Biochemist: The target is a DUF7352 domain-containing protein from Actinomycetes: MTRAIHRYEVPVDDCWHAVDLTGEIVHVDSRSMHTVEIWAIHGPGEPTRRGFRVYGTGHPIPDDAIHVGTAIPPGGQLVWHLLELPETT

The starting binder is a nanobody: EVQLLESGGGEVQPGGSLRLSCAASGFTFHRSMMSWYRQAPGKQREWVSVILNGRSTYYAESVKGRFTISRDNAKNTLYLQMSSLRAEDTAVYYCAKGVWDGSKKTADDDFYWGQGTLVTVKP

Backbone model:
């Protein structure tokens, strides 16, 4: 088995969530007000545990957080931004 | 069974303040996203505000800076503090579990709202 695109979920709940990924994130979207979805290439190799949190527009984010993607959930009134905390070197 | 009971509505002069309350039961309150909606006469029900499980809050542009959503997880109660009220704020205000995605769903889905409480801002 070579590679496939897998889907992962991050709840919208003001918490950091760990997701174990082997490959590159290729898309971020939201088909529900309660969840942001990640699509990433899944392949052979050791997973890396990566930390994600959803922020709404206008809220402060940590200085070291990296933007991953932005999604507009159904209804269009809200915009969810997915942020990642980098691992320490 | 999810129950949401709004209270605190009434008549107020322009520029006045009101605090709405919503007593919640039948679900794990502290794990739910909670919101307020309103419906003015002859208009569609519109989203007003949402508060996440934690402390993050979001507001419709029309109420930003004037309304404050809050929750007391120990009392299973959602609040909306309204200030600087205007005539266009006159509406029935609804407490909701979740945020409505525009679909029409039964009580079996993740979105529920209450019976509402009337707020009238005198012209």
């Amino acid at each position: 088995m070579t590679r496939a695109i897998h889907r992962y979920e991050v709840p919208v709940d003001d918490c950091w969530h760990a997701v174990d990924l082997t490959g590159e994130i290729v898309h971020v979207d939201s088909r529900s007000m309660h969840t942001v979805e990640i699509w990433a290439i899944h392949g052979p190799g050791e997973p890396t545990r990566r930390g994600f949190r959803v922020y709404g527009t206008g809220h402060p984010i940590p200085d070291d957080a990296i933007h991953v993607g932005t999604a507009i959930p159904p209804g269009g009134q809200l915009v969810w931004h997915l942020l990642e905390l980098p691992e320490t070197t | 069974e999810v129950q949401l009971l709004e209270s605190g509505g009434g008549e107020v002069q322009p520029g006045g303040s009101l605090r709405l309350s919503c007593a919640a039961s039948g679900f794990t309150f502290h794990r739910s996203m909670m919101s307020w909606y309103r419906q003015a006469p002859g208009k569609q029900r519109e989203w007003v505000s949402v508060i996440l499980n934690g402390r993050s809050t979001y507001y419709a542009e029309s109420v930003k800076g004037r309304f404050t959503i809050s929750r007391d997880n120990a009392k299973n109660t959602l609040y909306l503090q309204m200030s600087s009220l205007r005539a266009e704020d006159t509406a029935v205000y609804y407490c909701a579990k979740g945020v409505w995605d525009g679909s029409k769903k039964t009580a079996d889905d993740d979105f529920y709202w209450g019976q509402g409480t009337l707020v009238t801002v005198k012209p």

How does it sit?

Structural biologist: All structures and outcomes here are computed, with no experimental check. Numbering runs sequentially along each chain. The binder's CDR2 lies against the target's V12–D14 loop, with binder Y58 reaching target L78 and W80. Binder M33 meets target V12 and H34, framework W47 rests on target Q77 and L78, and CDR3 touches target M33 and P74. This design is our first template.

Biochemist: What does the binder replacement Y58Q do?

Structural biologist: It underperforms in silico. Tyrosine hydrogen-bonds to the target's G56 backbone and lies against target G56, H59, L78 and W80. With glutamine, no reliable placement emerges, perhaps because that patch needs a ring.

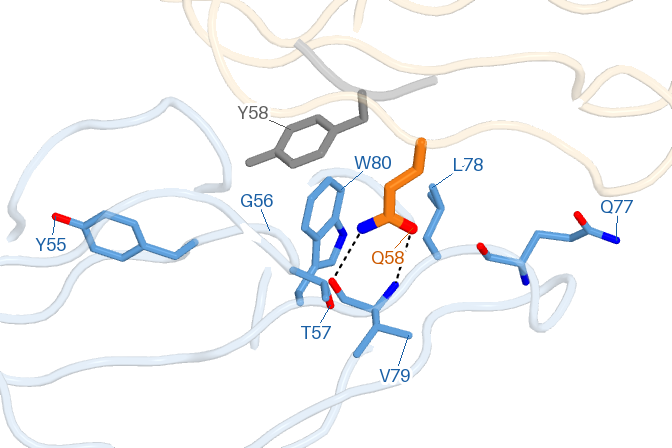
Y58Q, with the old side chain gray, the new one orange, and target residues including G56, L78 and W80 blue. Dashes in these pictures mark polar contacts in a single prediction; the discussion ignores those that don't recur across predictions.

Biochemist: And S56R, also in CDR2?

Structural biologist: It is expected to hurt. Serine hydrogen-bonds to target D14 through both backbone and side chain. Arginine offers a complementary charge, yet the pose becomes uncertain, suggesting that size matters more.

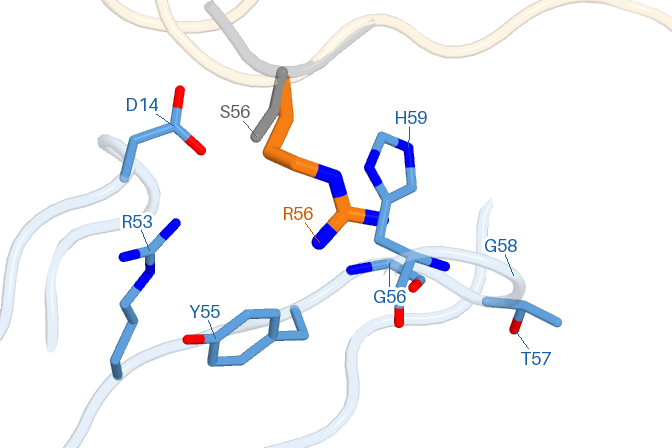
S56R overlaid on the template's pose, near target D14 and H59.

Biochemist: What about S56E with G98A in CDR3?

Structural biologist: The modelled interaction gets weaker, and no clear pose remains. Glutamate may repel target D14, while the original glycine only grazes target H34, but their effects cannot be separated.

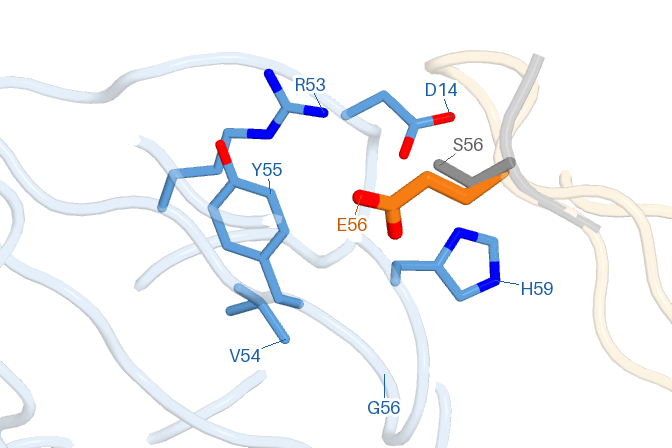
S56E overlaid on the template's pose, near target D14 and Y55.

Biochemist: How does L52N fare?

Structural biologist: It is predicted to be damaging. This CDR2 leucine rests against target V12 and D14. Polar asparagine probably covers the valine poorly, and the binder's position becomes unclear.

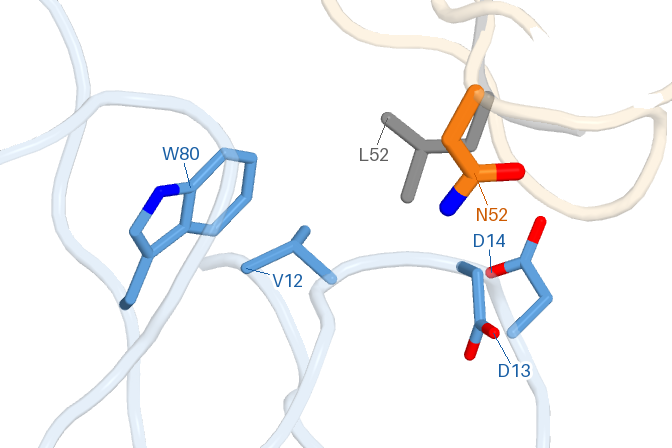
L52N overlaid on the template's pose, near target V12 and D14.

Biochemist: And next door, N53R?

Structural biologist: It outperforms the template by a wide margin in silico. Asparagine simply touches target D13, whereas arginine adds a salt bridge, which plausibly suits this acidic loop. The pose shifts: binder W100 reaches target P11 and H34, and target M33 trades its contact with binder V99 for one with binder M33. This becomes the template.

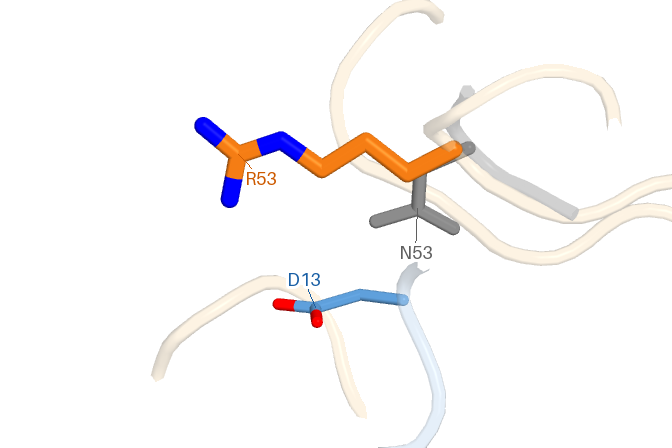
N53R beside target D13.

Biochemist: What does F111E do in CDR3?

Structural biologist: It is predicted to be tolerated, with no real change. Phenylalanine lies against target M33 and H34, while glutamate only brushes that methionine, so this packing seems dispensable. The template keeps phenylalanine.

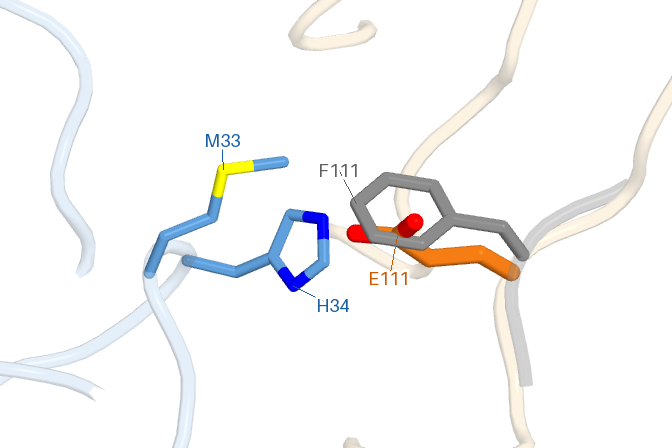
F111E beside target M33 and H34.

Biochemist: And R55Y together with Y58I?

Structural biologist: The modelled interaction gets much weaker. In the template, binder R55 hydrogen-bonds through its backbone to target D14, and binder Y58 covers the patch around target W80. The new design has no dependable pose, and either replacement could be responsible.

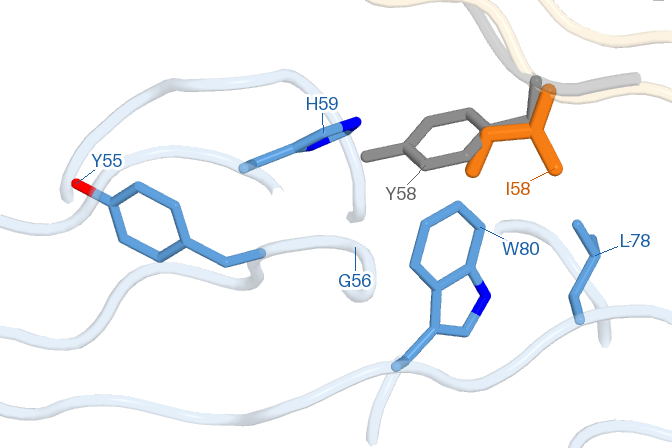
Y58I near target G56, H59, L78 and W80.

Biochemist: What about Y58S with G98F?

Structural biologist: The pair is expected to hurt badly, and the binder cannot be placed reliably. Serine removes the tyrosine ring, while phenylalanine adds bulk where glycine skims target H34. This design alone cannot divide the blame.

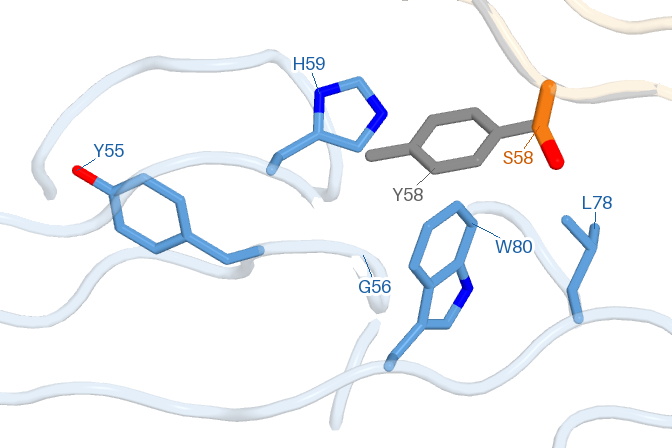
Y58S overlaid on the template's pose, near target H59, L78 and W80.

Biochemist: And Y58S alone?

Structural biologist: It underperforms severely in silico, again without a clear pose, so G98F is not needed for the loss. Serine's hydroxyl sits on too short a side chain to mimic tyrosine's. Like glutamine and isoleucine, serine presumably cannot supply both a broad face and the bond to target G56.

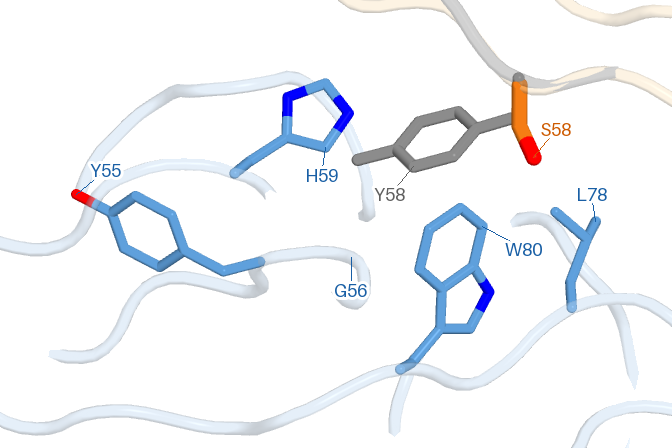
Y58S overlaid on the template's pose, near target Y55, G56 and H59.

Biochemist: What happens with G54R and S103G?

Structural biologist: Together they are predicted to be advantageous. Arginine keeps glycine's backbone bond to target D14, loses the one to target D13, and lies along target D14 and C15. Binder position 103 has no lasting contact either way. Elsewhere, binder W47 gains target M33, binder R53 gains target C15, and binder E61 forms a backbone hydrogen bond with target Q77. Neither replacement is isolated, and both enter the template.

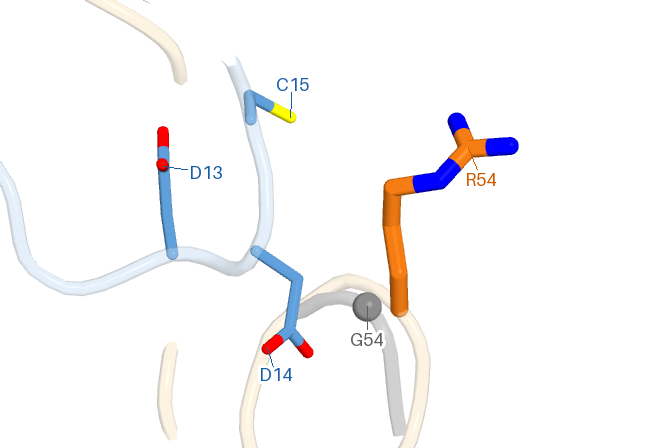
G54R beside target D13, D14 and C15.

Biochemist: How about V99P in CDR3?

Structural biologist: The modelled interaction gets stronger, and proline joins the template. Both residues touch target H34, and binder R54 now approaches the like-charged target R53, so contacts don't explain the gain. Proline may stiffen the loop in a useful shape.

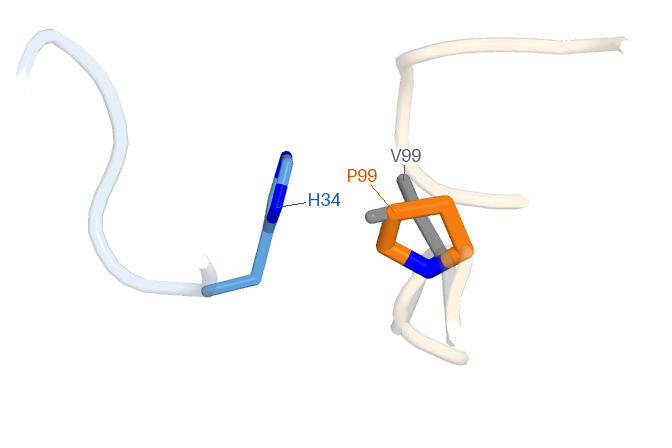
V99P beside target H34.

Biochemist: And H30S in CDR1?

Structural biologist: It is predicted to be neutral. Neither residue holds a target contact. Binder R54 is no longer close to target R53, without evident benefit, and the template keeps histidine.

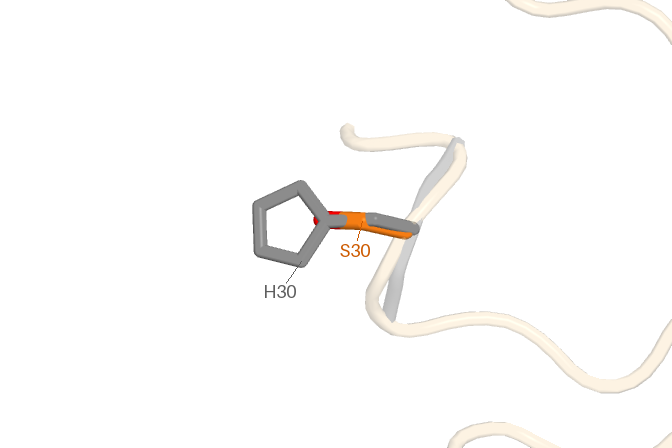
H30S, with no target residue close enough to be drawn.

Biochemist: What does P99G do?

Structural biologist: It is predicted to be highly damaging. Glycine hardly reaches target H34, where proline sits. Binder T57 gains a backbone bond to target H59, but binder W47 and V50 lose target M33, and binder E61 loses target Q77. Proline ahead of valine, with glycine well behind proline, fits a need for a restrained loop.

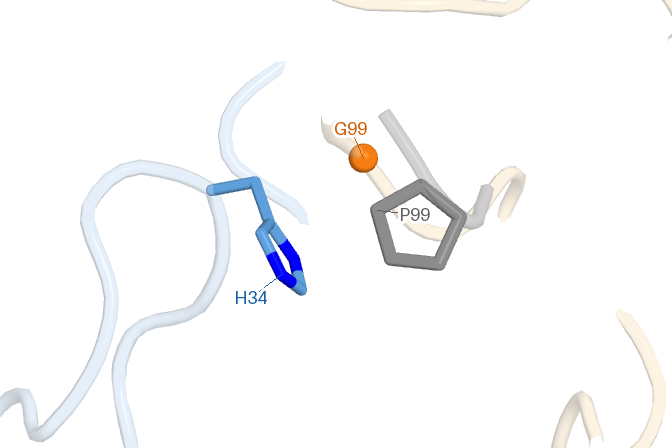
P99G beside target H34.

Biochemist: And the binder's R53Y?

Structural biologist: That design falls far short of the template in silico. Tyrosine still touches target D13 and C15 but forms no salt bridge. Asparagine lacks it too, so positive charge is probably what counts here.

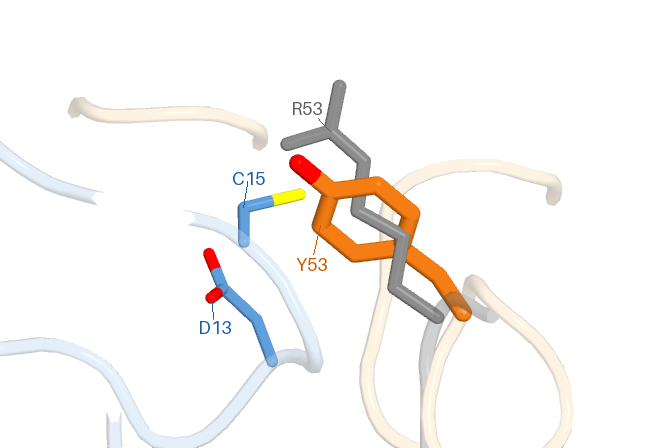
R53Y beside target D13 and C15.

Biochemist: What about W100F in CDR3?

Structural biologist: It is expected to hurt. Tryptophan spans target E9, P11, H34 and T35, hydrogen-bonding to the H34 backbone and to T35. Phenylalanine retains only the packing against P11 and H34, likely because it is smaller and has no ring NH.

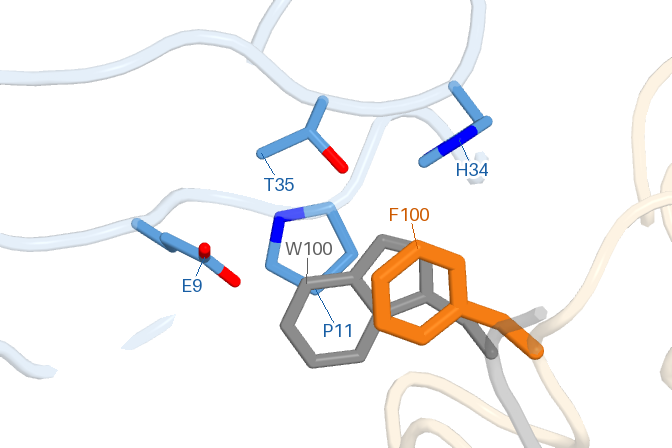
W100F beside target E9, P11, H34 and T35.

Biochemist: And L52W with D109E?

Structural biologist: The modelled interaction weakens sharply, leaving no trustworthy pose. Tryptophan may crowd leucine's place against target V12 and D14. The CDR3 aspartate only grazes target H34, though its replacement could contribute.

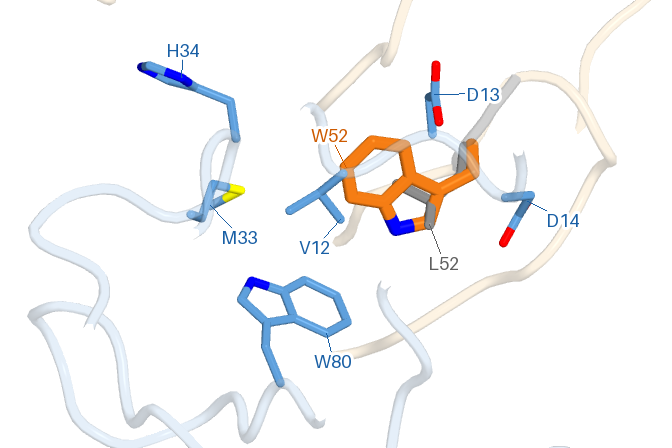
L52W overlaid on the template's pose, near target V12, D14 and W80.

Biochemist: How does L52P fare?

Structural biologist: It is expected to hurt greatly, and the placement is unresolved. Proline lacks leucine's reach toward target V12 and D14 and may distort CDR2. Taken with asparagine and tryptophan, it suggests a site suited to a medium-sized hydrophobic side chain.

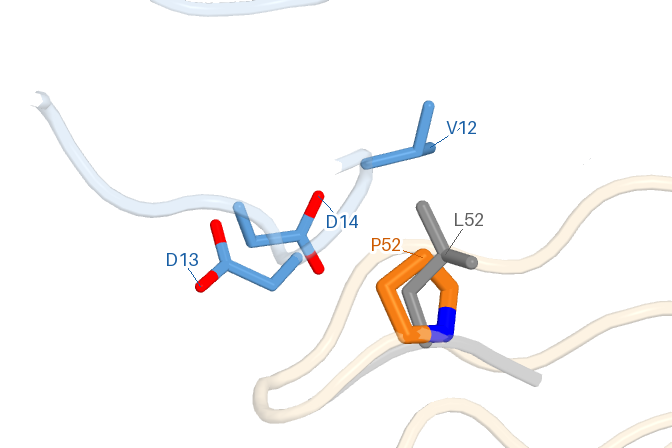
L52P near target V12, D13 and D14.

Biochemist: Which design is best overall?

Structural biologist: The template carrying N53R, G54R, V99P and S103G far outperforms the start in silico, with a confidently predicted interface: EVQLLESGGGEVQPGGSLRLSCAASGFTFHRSMMSWYRQAPGKQREWVSVILRRRSTYYAESVKGRFTISRDNAKNTLYLQMSSLRAEDTAVYYCAKGPWDGGKKTADDDFYWGQGTLVTVKP

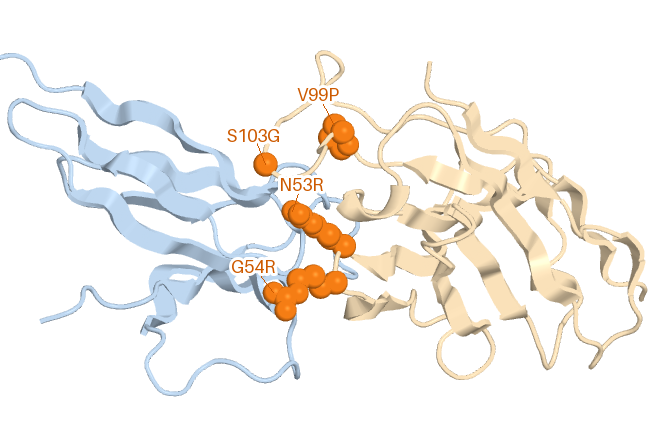
The final complex, with the target pale blue, the binder pale orange, and side chains that differ from the start as orange spheres.

Biochemist: So what does this target want from a binder?

Structural biologist: The predictions favor a CDR2 matched to the target's acidic V12–C15 loop: leucine at binder position 52, arginine at 53 for the salt bridge, and a small hydrogen-bonding serine at 56. Arginine at binder position 54 fits too, though its evidence is shared with S103G. Binder Y58 supplies a ring and hydroxyl for target G56, H59, L78 and W80.

In CDR3, they favor proline at 99 and tryptophan at 100 against target H34. Binder K105 also pairs with target E9, and binder M33, Y37, W47 and V50 surround target M33, although no replacement probes these. Binder positions 30 and 111 appear more forgiving. The predictions argue against removing the ring at binder position 58, the charge at 53 or the indole at 100, and against long charged residues at 56, glycine at 99, and polar, bulky or proline replacements at 52.